# Nanobody variants against a Clostridiaceae ATP-binding protein

Target, an ATP-binding protein from a Clostridiaceae bacterium: MIKVIYGPKGTGKTKLLVDSANRMAKQAKGTVVFIDDSTKLIYDLSHRIRFVNVSEYPPLNHESFFGFICGILSQDYDIEGIFIDRINFITKENIEEFESFFKKLKVLAENHKTLFFITLNGPAEKMPDFLRQYTE

Starting nanobody, numbered sequentially along the chain: QVQLAESGGGLVQPGGSLRLSCSASGGTSSIFVMGWYRQAPGKQRELVASISMDSSSRTNYADSVKGRFTISRDNVEKRVYLEMNNLKPEDTAVYYCNALKITGEYWGQGTQVTVSS

Folding the sequences together gives this model.
């Protein structure tokens, strides 16, 4: 399952993501991973969450970020959920660049039985059509 | 918002069995986990079992109920079941259905389970 929270900056998406990660970690037996491009959120997250700061590594695009996620999953087969804040800020790419990424991620999520929760910043009226299947 | 309805609680003898049911209604398409918590008098609410609502149906159990309790879900509806076998007096509690969405956490009203001679 892949769920996307899309909307403008400052609409509370990051808080929803953090709160959901903490709720999942409270009941999960396996690992919950939270991926961000800074350490600003680390103190808002349960100590049971594996925090990954992508800014510690060379710059990523959507293709190399997909490989990065595969690397995370290859180390730990008990990852139950992966939470990704502001994915288009991590890669500094337009949202339109992510259609193939989400197609591949859907297959990856099925094969590894992993839930993905992702935030994207953008104007509500400009949401790409391919994201509709992942939104509430 | 999401509404949760529990059924199936009651009084049962030690060693007996019960089946709890929970149905979700009202904006259920984004529920990613459902489960059961319980609260005995004077104790904190504790997780009993949970199930992911994706195709994997990944399950989690409290150590105290492993091998005795089974969580399952309906493939068509947002409904979960808790099969409770070999019940013990320490299983006596109010059992609450729980659902997680990205936008919030939801609880049922609870159903009493009493295990007593």
């Amino acid at each position: 399952m892949i769920k996307v929270i899309y909307g403008p900056k400052g609409t509370g998406k990051t808080k929803l993501l953090v709160d959901s990660a903490n709720r999942m970690a409270k009941q999960a037996k396996g690992t919950v991973v939270f991926i961000d491009d800074s350490t600003k959120l680390i103190y808002d997250l349960s100590h049971r969450i594996r925090f990954v700061n992508v800014s510690e590594y060379p710059p990523l695009n959507h293709e190399s970020f997909f490989g990065f996620i595969c690397g995370i999953l290859s180390q730990d087969y008990d990852i139950e959920g992966i939470f990704i804040d502001r994915i288009n800020f991590i890669t500094k790419e337009n949202i339109e660049e992510f259609e193939s990424f989400f197609k591949k991620l859907k297959v990856l999520a099925e094969n590894h039985k992993t839930l993905f929760f992702i935030t994207l910043n953008g104007p509500a009226e400009k949401m790409p059509d391919f994201l509709r299947q992942y939104t509430e | 918002q999401v509404q949760l309805a529990e059924s199936g609680g009651g009084l049962v003898q030690p060693g007996g069995s019960l089946r709890l049911s929970c149905s979700a209604s009202g904006g259920t398409s984004s529920i990613f986990v459902m489960g059961w918590y319980r609260q005995a008098p004077g104790k904190q609410r504790e997780l009993v079992a949970s199930i992911s609502m994706d195709s994997s149906s990944r399950t989690n159990y409290a150590d105290s109920v492993k091998g005795r309790f089974t969580i399952s879900r309906d493939n068509v509806e947002k409904r979960v079941y808790l099969e409770m076998n070999n019940l013990k007096p320490e299983d006596t509690a109010v059992y609450y259905c729980n659902a997680l969405k990205i936008t919030g956490e939801y609880w049922g009203q609870g159903t009493q389970v009493t295990v007593s001679s």

All structures and binding outcomes here are computed predictions, not measurements.

## The CDR3 loop

The first mutation, I102L, replaces a CDR3 isoleucine that rests against target Ile5, Ser20 and Phe117. It is predicted to enhance affinity and enters the working design. Leu102 retains the Ile5 and Phe117 contacts and a backbone hydrogen bond to Ser20, while its packing shifts from Ser20 to target Lys3. Binder Ser29 gains a backbone hydrogen bond to Lys3, and binder Phe32 reaches target Met24. Moving the side-chain branch outward probably suits this largely hydrophobic surface.

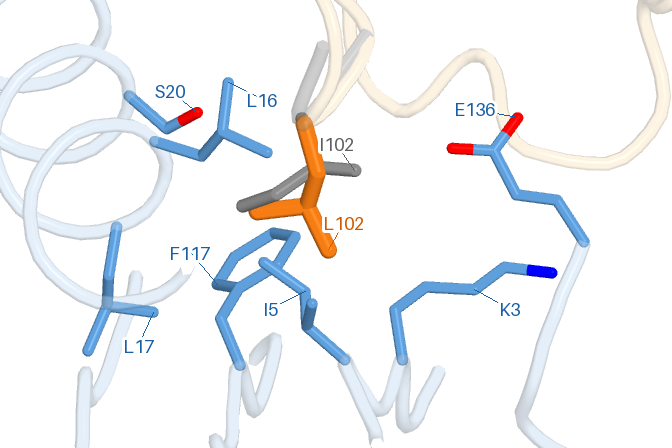
I102L near target Lys3, Ile5, Ser20 and Phe117, with the old side chain gray, the new one orange and target residues blue. The close-ups each come from a single predicted structure, whose polar contacts are dashed; a bond that most other predictions lack is treated as absent in the text.

G104T alters a glycine that only grazes target Arg23. Computed binding strength shrinks sharply, and the mutation is dropped. No reliable complex emerges, perhaps because the loop needs glycine's flexibility or small size.

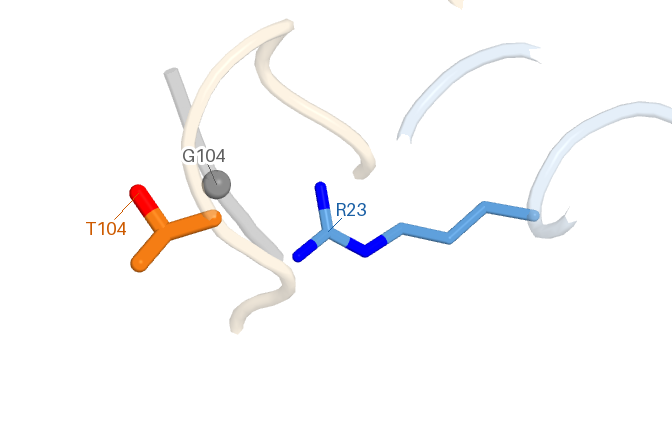
G104T beside target Arg23.

## CDR1 and neighboring loop contacts

The next variant combines F32M, S50Y and T103S. Phe32 lies against target Met24, Leu115 and Phe117, Ser50 hydrogen-bonds to target Gln27, and Thr103 brushes target Leu16 and Glu136. Predicted binding gets much worse, and the working design stands. The variant cannot be placed with confidence. Losing an aromatic ring or crowding Gln27 could be responsible.

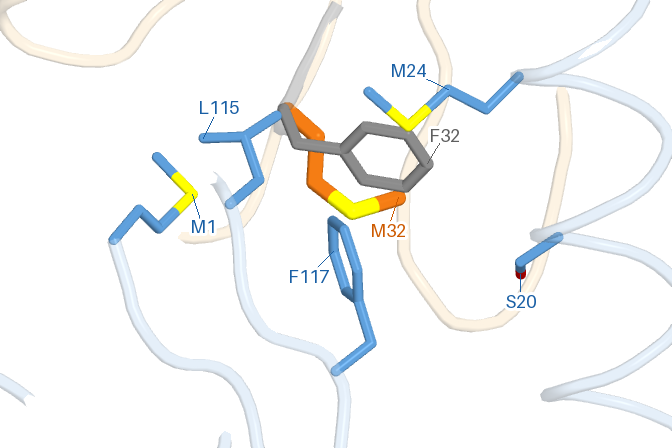
F32M, overlaid on the earlier pose, near target Met24, Leu115 and Phe117.

T103L changes only that lightly engaged CDR3 threonine. Following this mutation, modelled binding is greatly reduced, so Thr103 stays. No dependable pose results, and threonine's faint contacts do not explain why.

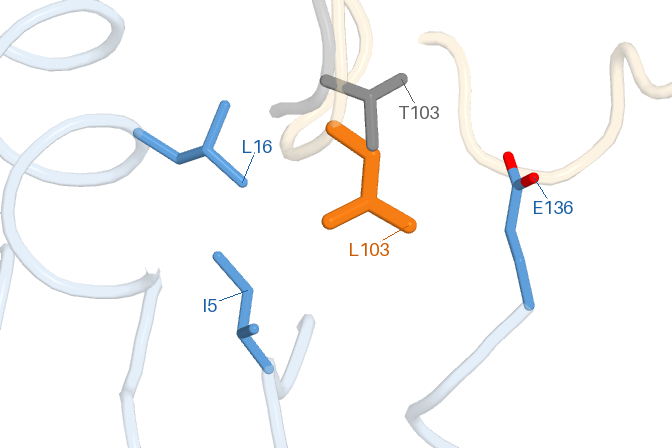
T103L near target Ile5, Leu16 and Glu136.

I31L, F32A and G104L together alter a marginal contact with target Met1, the aromatic contact around Leu115 and the glycine beside Arg23. The predicted effect is strongly unfavorable, and none is kept. The binding mode becomes uncertain, plausibly because alanine leaves a hydrophobic gap or leucine constrains CDR3.

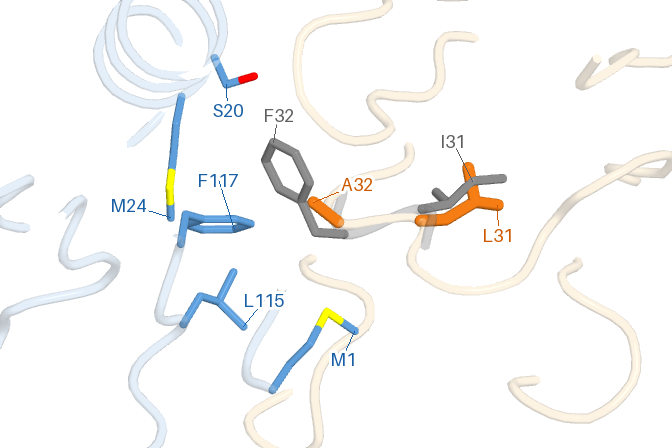
F32A and I31L, overlaid on the earlier pose, near target Met1, Met24, Leu115 and Phe117.

S29W, F32Y and L100Q change the serine whose backbone bonds to target Lys3, the same phenylalanine, and a CDR3 leucine lying against target Arg23. The combination is predicted to reduce affinity severely and is set aside. With no credible complex and three simultaneous changes, the loss cannot be assigned to one mutation.

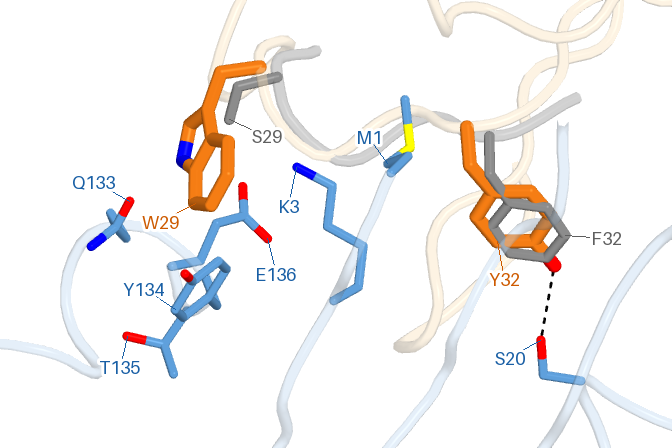
F32Y and S29W near target Met1, Lys3, Ser20 and Glu136.

## The CDR2 loop

S57N replaces a serine with no stable target contact. For this variant, predicted binding strength shrinks, and Ser57 is retained. Asn57 also makes no stable contact, while binder Phe32 gains one with target Met1. The contacts do not account for the decline.

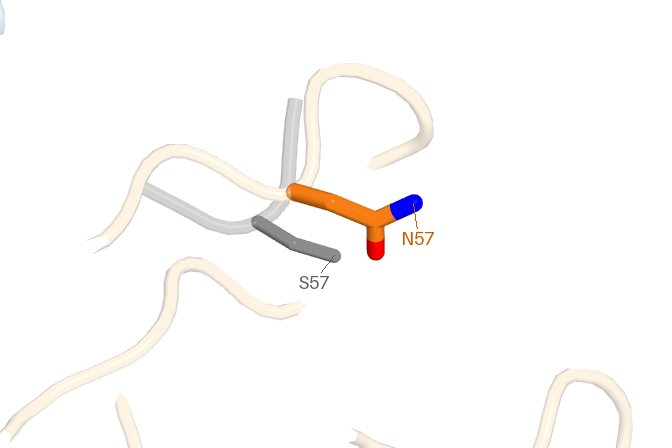
S57N, with no target residue close enough to be drawn.

S50N, S56A and G104A alter the serine bonded to target Gln27, a serine resting against target Lys113, and the CDR3 glycine. Modelled binding gets far worse, and all three are discarded. No convincing pose remains to show which change matters.

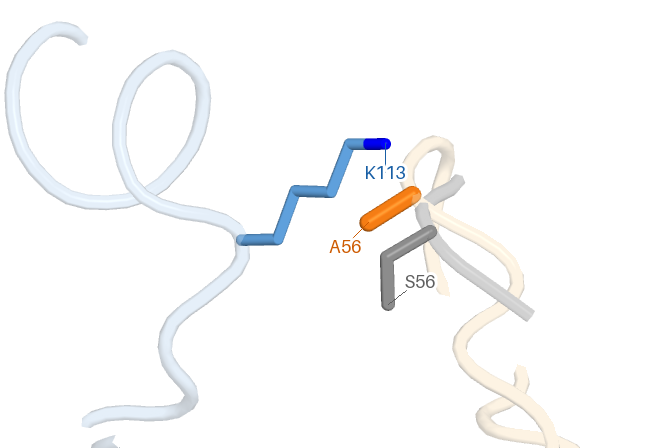
S56A beside target Lys113.

S50N is then made alone, again replacing the hydroxyl that bonds to target Gln27. Predicted binding is heavily reduced, so Ser50 stays. This mutation suffices to leave the pose unresolved. Together with the earlier tyrosine variant, it suggests little room beside Gln27 for anything larger than serine.

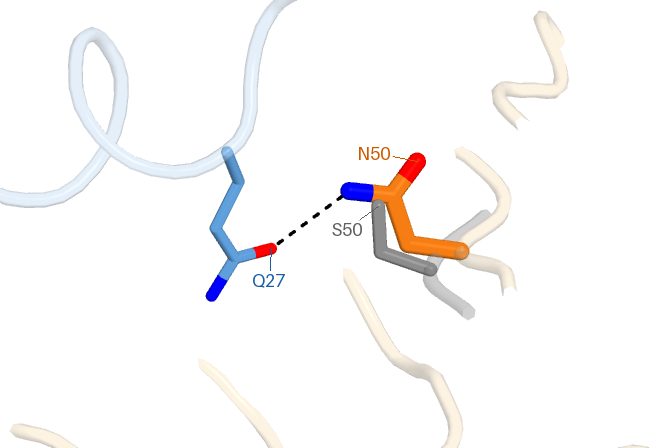
S50N beside target Gln27.

S56R replaces the small residue against target Lys113. The computed effect is very unfavorable, and the working design is unchanged. The complex is no longer reliably modelled. A long, positive side chain beside lysine may bring both crowding and repulsion.

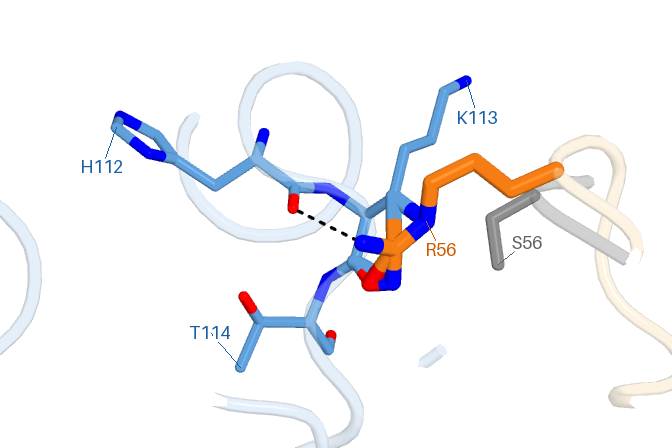
S56R near target His112, Lys113 and Thr114.

## Contacts with the Arg23 helix and the Glu80 loop

L100Y changes the leucine lying against target Arg23. It is predicted to weaken affinity greatly and is not adopted. No trustworthy arrangement is found. Leucine's shape may fit this helix in a way that a rigid ring cannot.

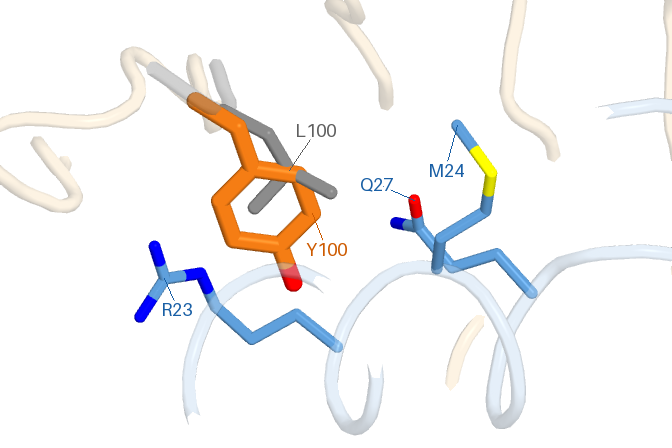
L100Y near target Arg23, Met24 and Gln27.

R58V replaces a CDR2 arginine that forms a salt bridge with target Asp78, leans against Glu80 and hydrogen-bonds to the Lys113 backbone. Expected binding strength falls steeply, so Arg58 stays. The variant has no well-defined pose, probably because valine lacks the reach, charge and hydrogen-bond donors these contacts require.

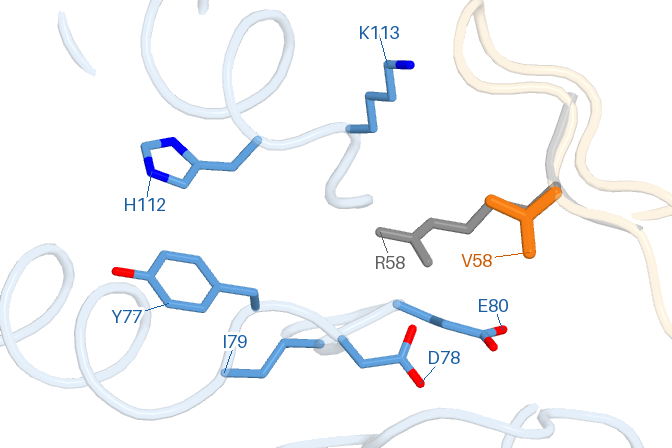
R58V, overlaid on the earlier pose, near target Asp78, Glu80 and Lys113.

R58N puts a polar amide in place of the same arginine. Predicted binding gets much worse, and this mutation is also dropped. The placement is again uncertain. Polarity alone appears insufficient, pointing to arginine's length and charge beside the acidic loop.

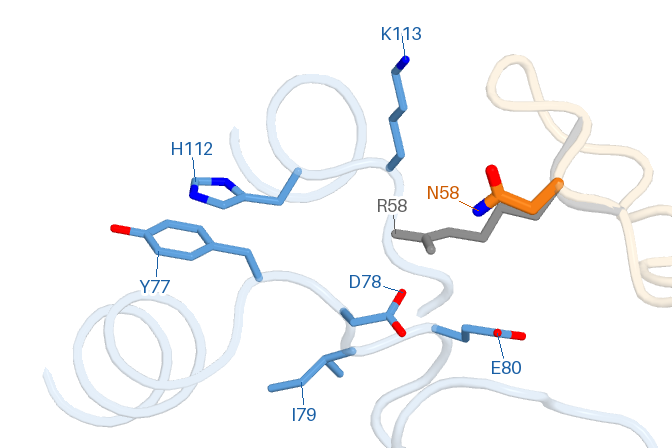
R58N, overlaid on the earlier pose, near target Asp78, Glu80 and Lys113.

## The CDR1 and CDR3 surfaces together

F32Y, V33R and T103L alter the ring against target Met24, Leu115 and Phe117, a valine skimming target Gln27, and the threonine near target Leu16. Following these mutations, predicted binding is greatly enhanced, and all three enter the working design.

Tyr32 keeps the ring's contacts and adds target Met1. Arg33 lies along target Gln27 and Ala28 and forms a salt bridge with Glu80, while Leu103 settles against target Ile5 and Leu16. Binder Ser50, Ser55 and Arg58 gain hydrogen bonds to the target's Gln27 backbone, Lys113 and Ile79 backbone, respectively. Binder Ser29 loses its bond to Lys3, and binder Asp54 leaves Met1 and Leu115.

The added charge pairing and hydrophobic contact plausibly work together, but no mutation can be credited individually. T103L alone was strongly unfavorable in prediction, as was an earlier combination containing F32Y, so their value may depend on the surrounding residues.

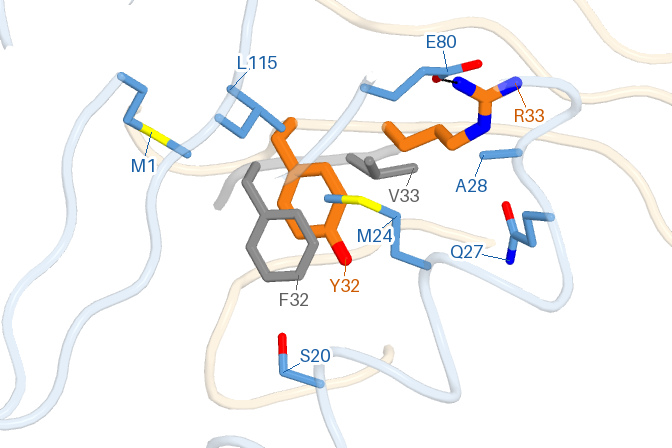
F32Y and V33R near target Met1, Met24, Gln27, Ala28, Glu80 and Leu115.

Y32W, L100V and G104N change the tyrosine on the hydrophobic patch, the leucine now touching target Arg23 and Gln27, and the glycine near Arg23. The modelled effect is strongly unfavorable, and none is retained. Trp32 keeps tyrosine's partners, Asn104 hardly engages Arg23, and Val100 loses Gln27. Binder Tyr37 also loses its packing against Gln27, and Leu102 loses target Ile5 and its backbone bond to Ser20. Although Leu103 gains a backbone bond to Arg23, the pattern suggests that CDR3 shifts to a poorer fit.

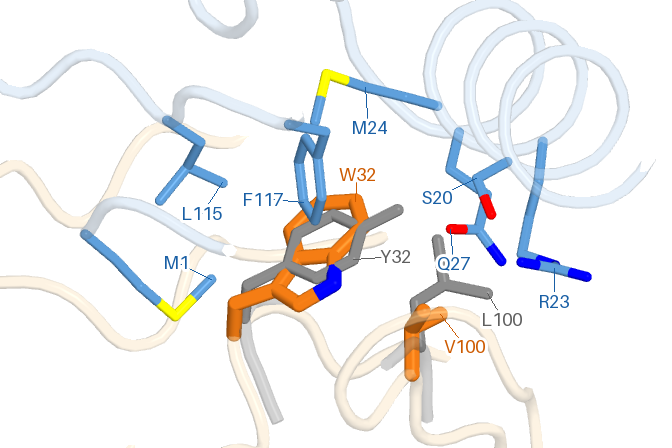
Y32W and L100V near target Arg23, Met24, Gln27, Leu115 and Phe117.

L103M replaces the leucine against target Ile5 and Leu16. It is predicted to roughly preserve affinity, and the working design keeps leucine. Met103 touches Leu16 but not Ile5, suggesting that either hydrophobic side chain serves in this background.

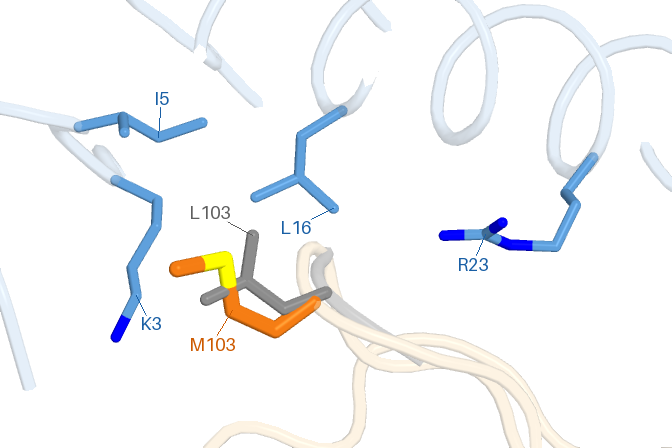
L103M near target Lys3, Ile5, Leu16 and Arg23.

Y32L replaces the ring covering target Met1, Met24, Leu115 and Phe117. Computed binding strength drops markedly, and Tyr32 remains. No reliable pose is obtained. Hydrophobicity alone seems inadequate here, as leucine lacks the ring's broad, flat surface.

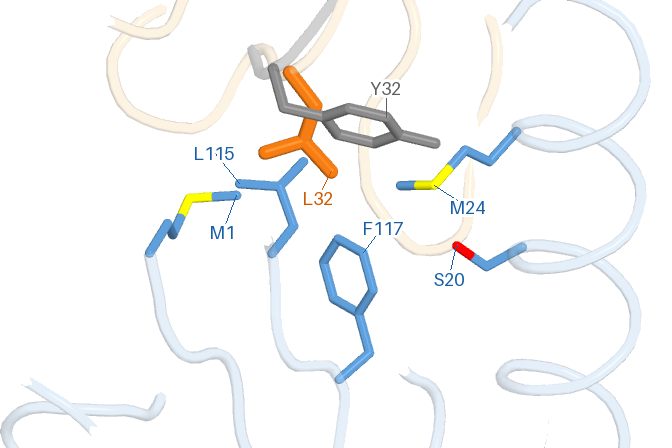
Y32L, overlaid on the earlier pose, near target Met1, Met24, Leu115 and Phe117.

## What the target wants from a binder

The best design carries F32Y, V33R, I102L and T103L. Its interface is confidently modelled, and its predicted binding is far better than that of the starting nanobody.

Final sequence: QVQLAESGGGLVQPGGSLRLSCSASGGTSSIYRMGWYRQAPGKQRELVASISMDSSSRTNYADSVKGRFTISRDNVEKRVYLEMNNLKPEDTAVYYCNALKLLGEYWGQGTQVTVSS

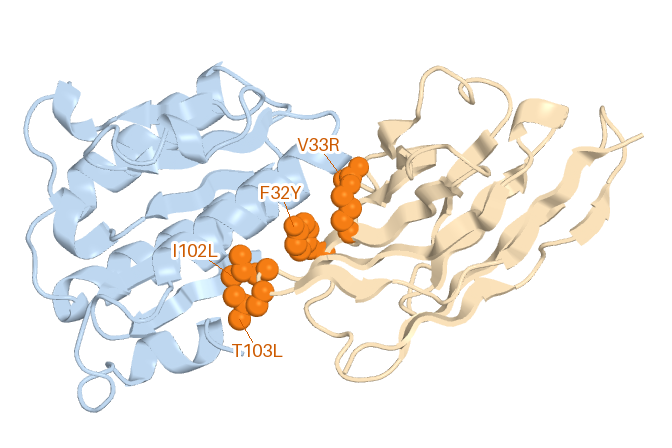
The final complex, with the target pale blue, the binder pale orange and side chains that differ from the start shown as orange spheres.

The predictions favor hydrophobic coverage of the target's strands and adjoining helix. Binder position 32 suits tyrosine or phenylalanine over Met1, Met24, Leu115 and Phe117. Leu102 covers target Lys3, Ile5 and Phe117 while its backbone bonds to Ser20 and Arg23. Leucine or methionine at 103 meets target Leu16, though leucine is favored only in company with Tyr32 and Arg33.

Around target Glu80, the models favor long, positive side chains. Binder Arg33 supplies the salt bridge, and Arg58 bonds to the backbone of target Ile79, His112 and Lys113. Target Gln27 is a polar hub, hydrogen-bonded by binder Tyr37, Ser50, Asn60 and Asn98 and flanked by Leu47 and Leu100.

The predictions argue against non-aromatic residues at binder position 32, larger residues at 50, arginine at 56 beside target Lys113, and shortening Arg58. They also favor keeping Leu100, Gly104 and Ser57, although the last two make little or no target contact.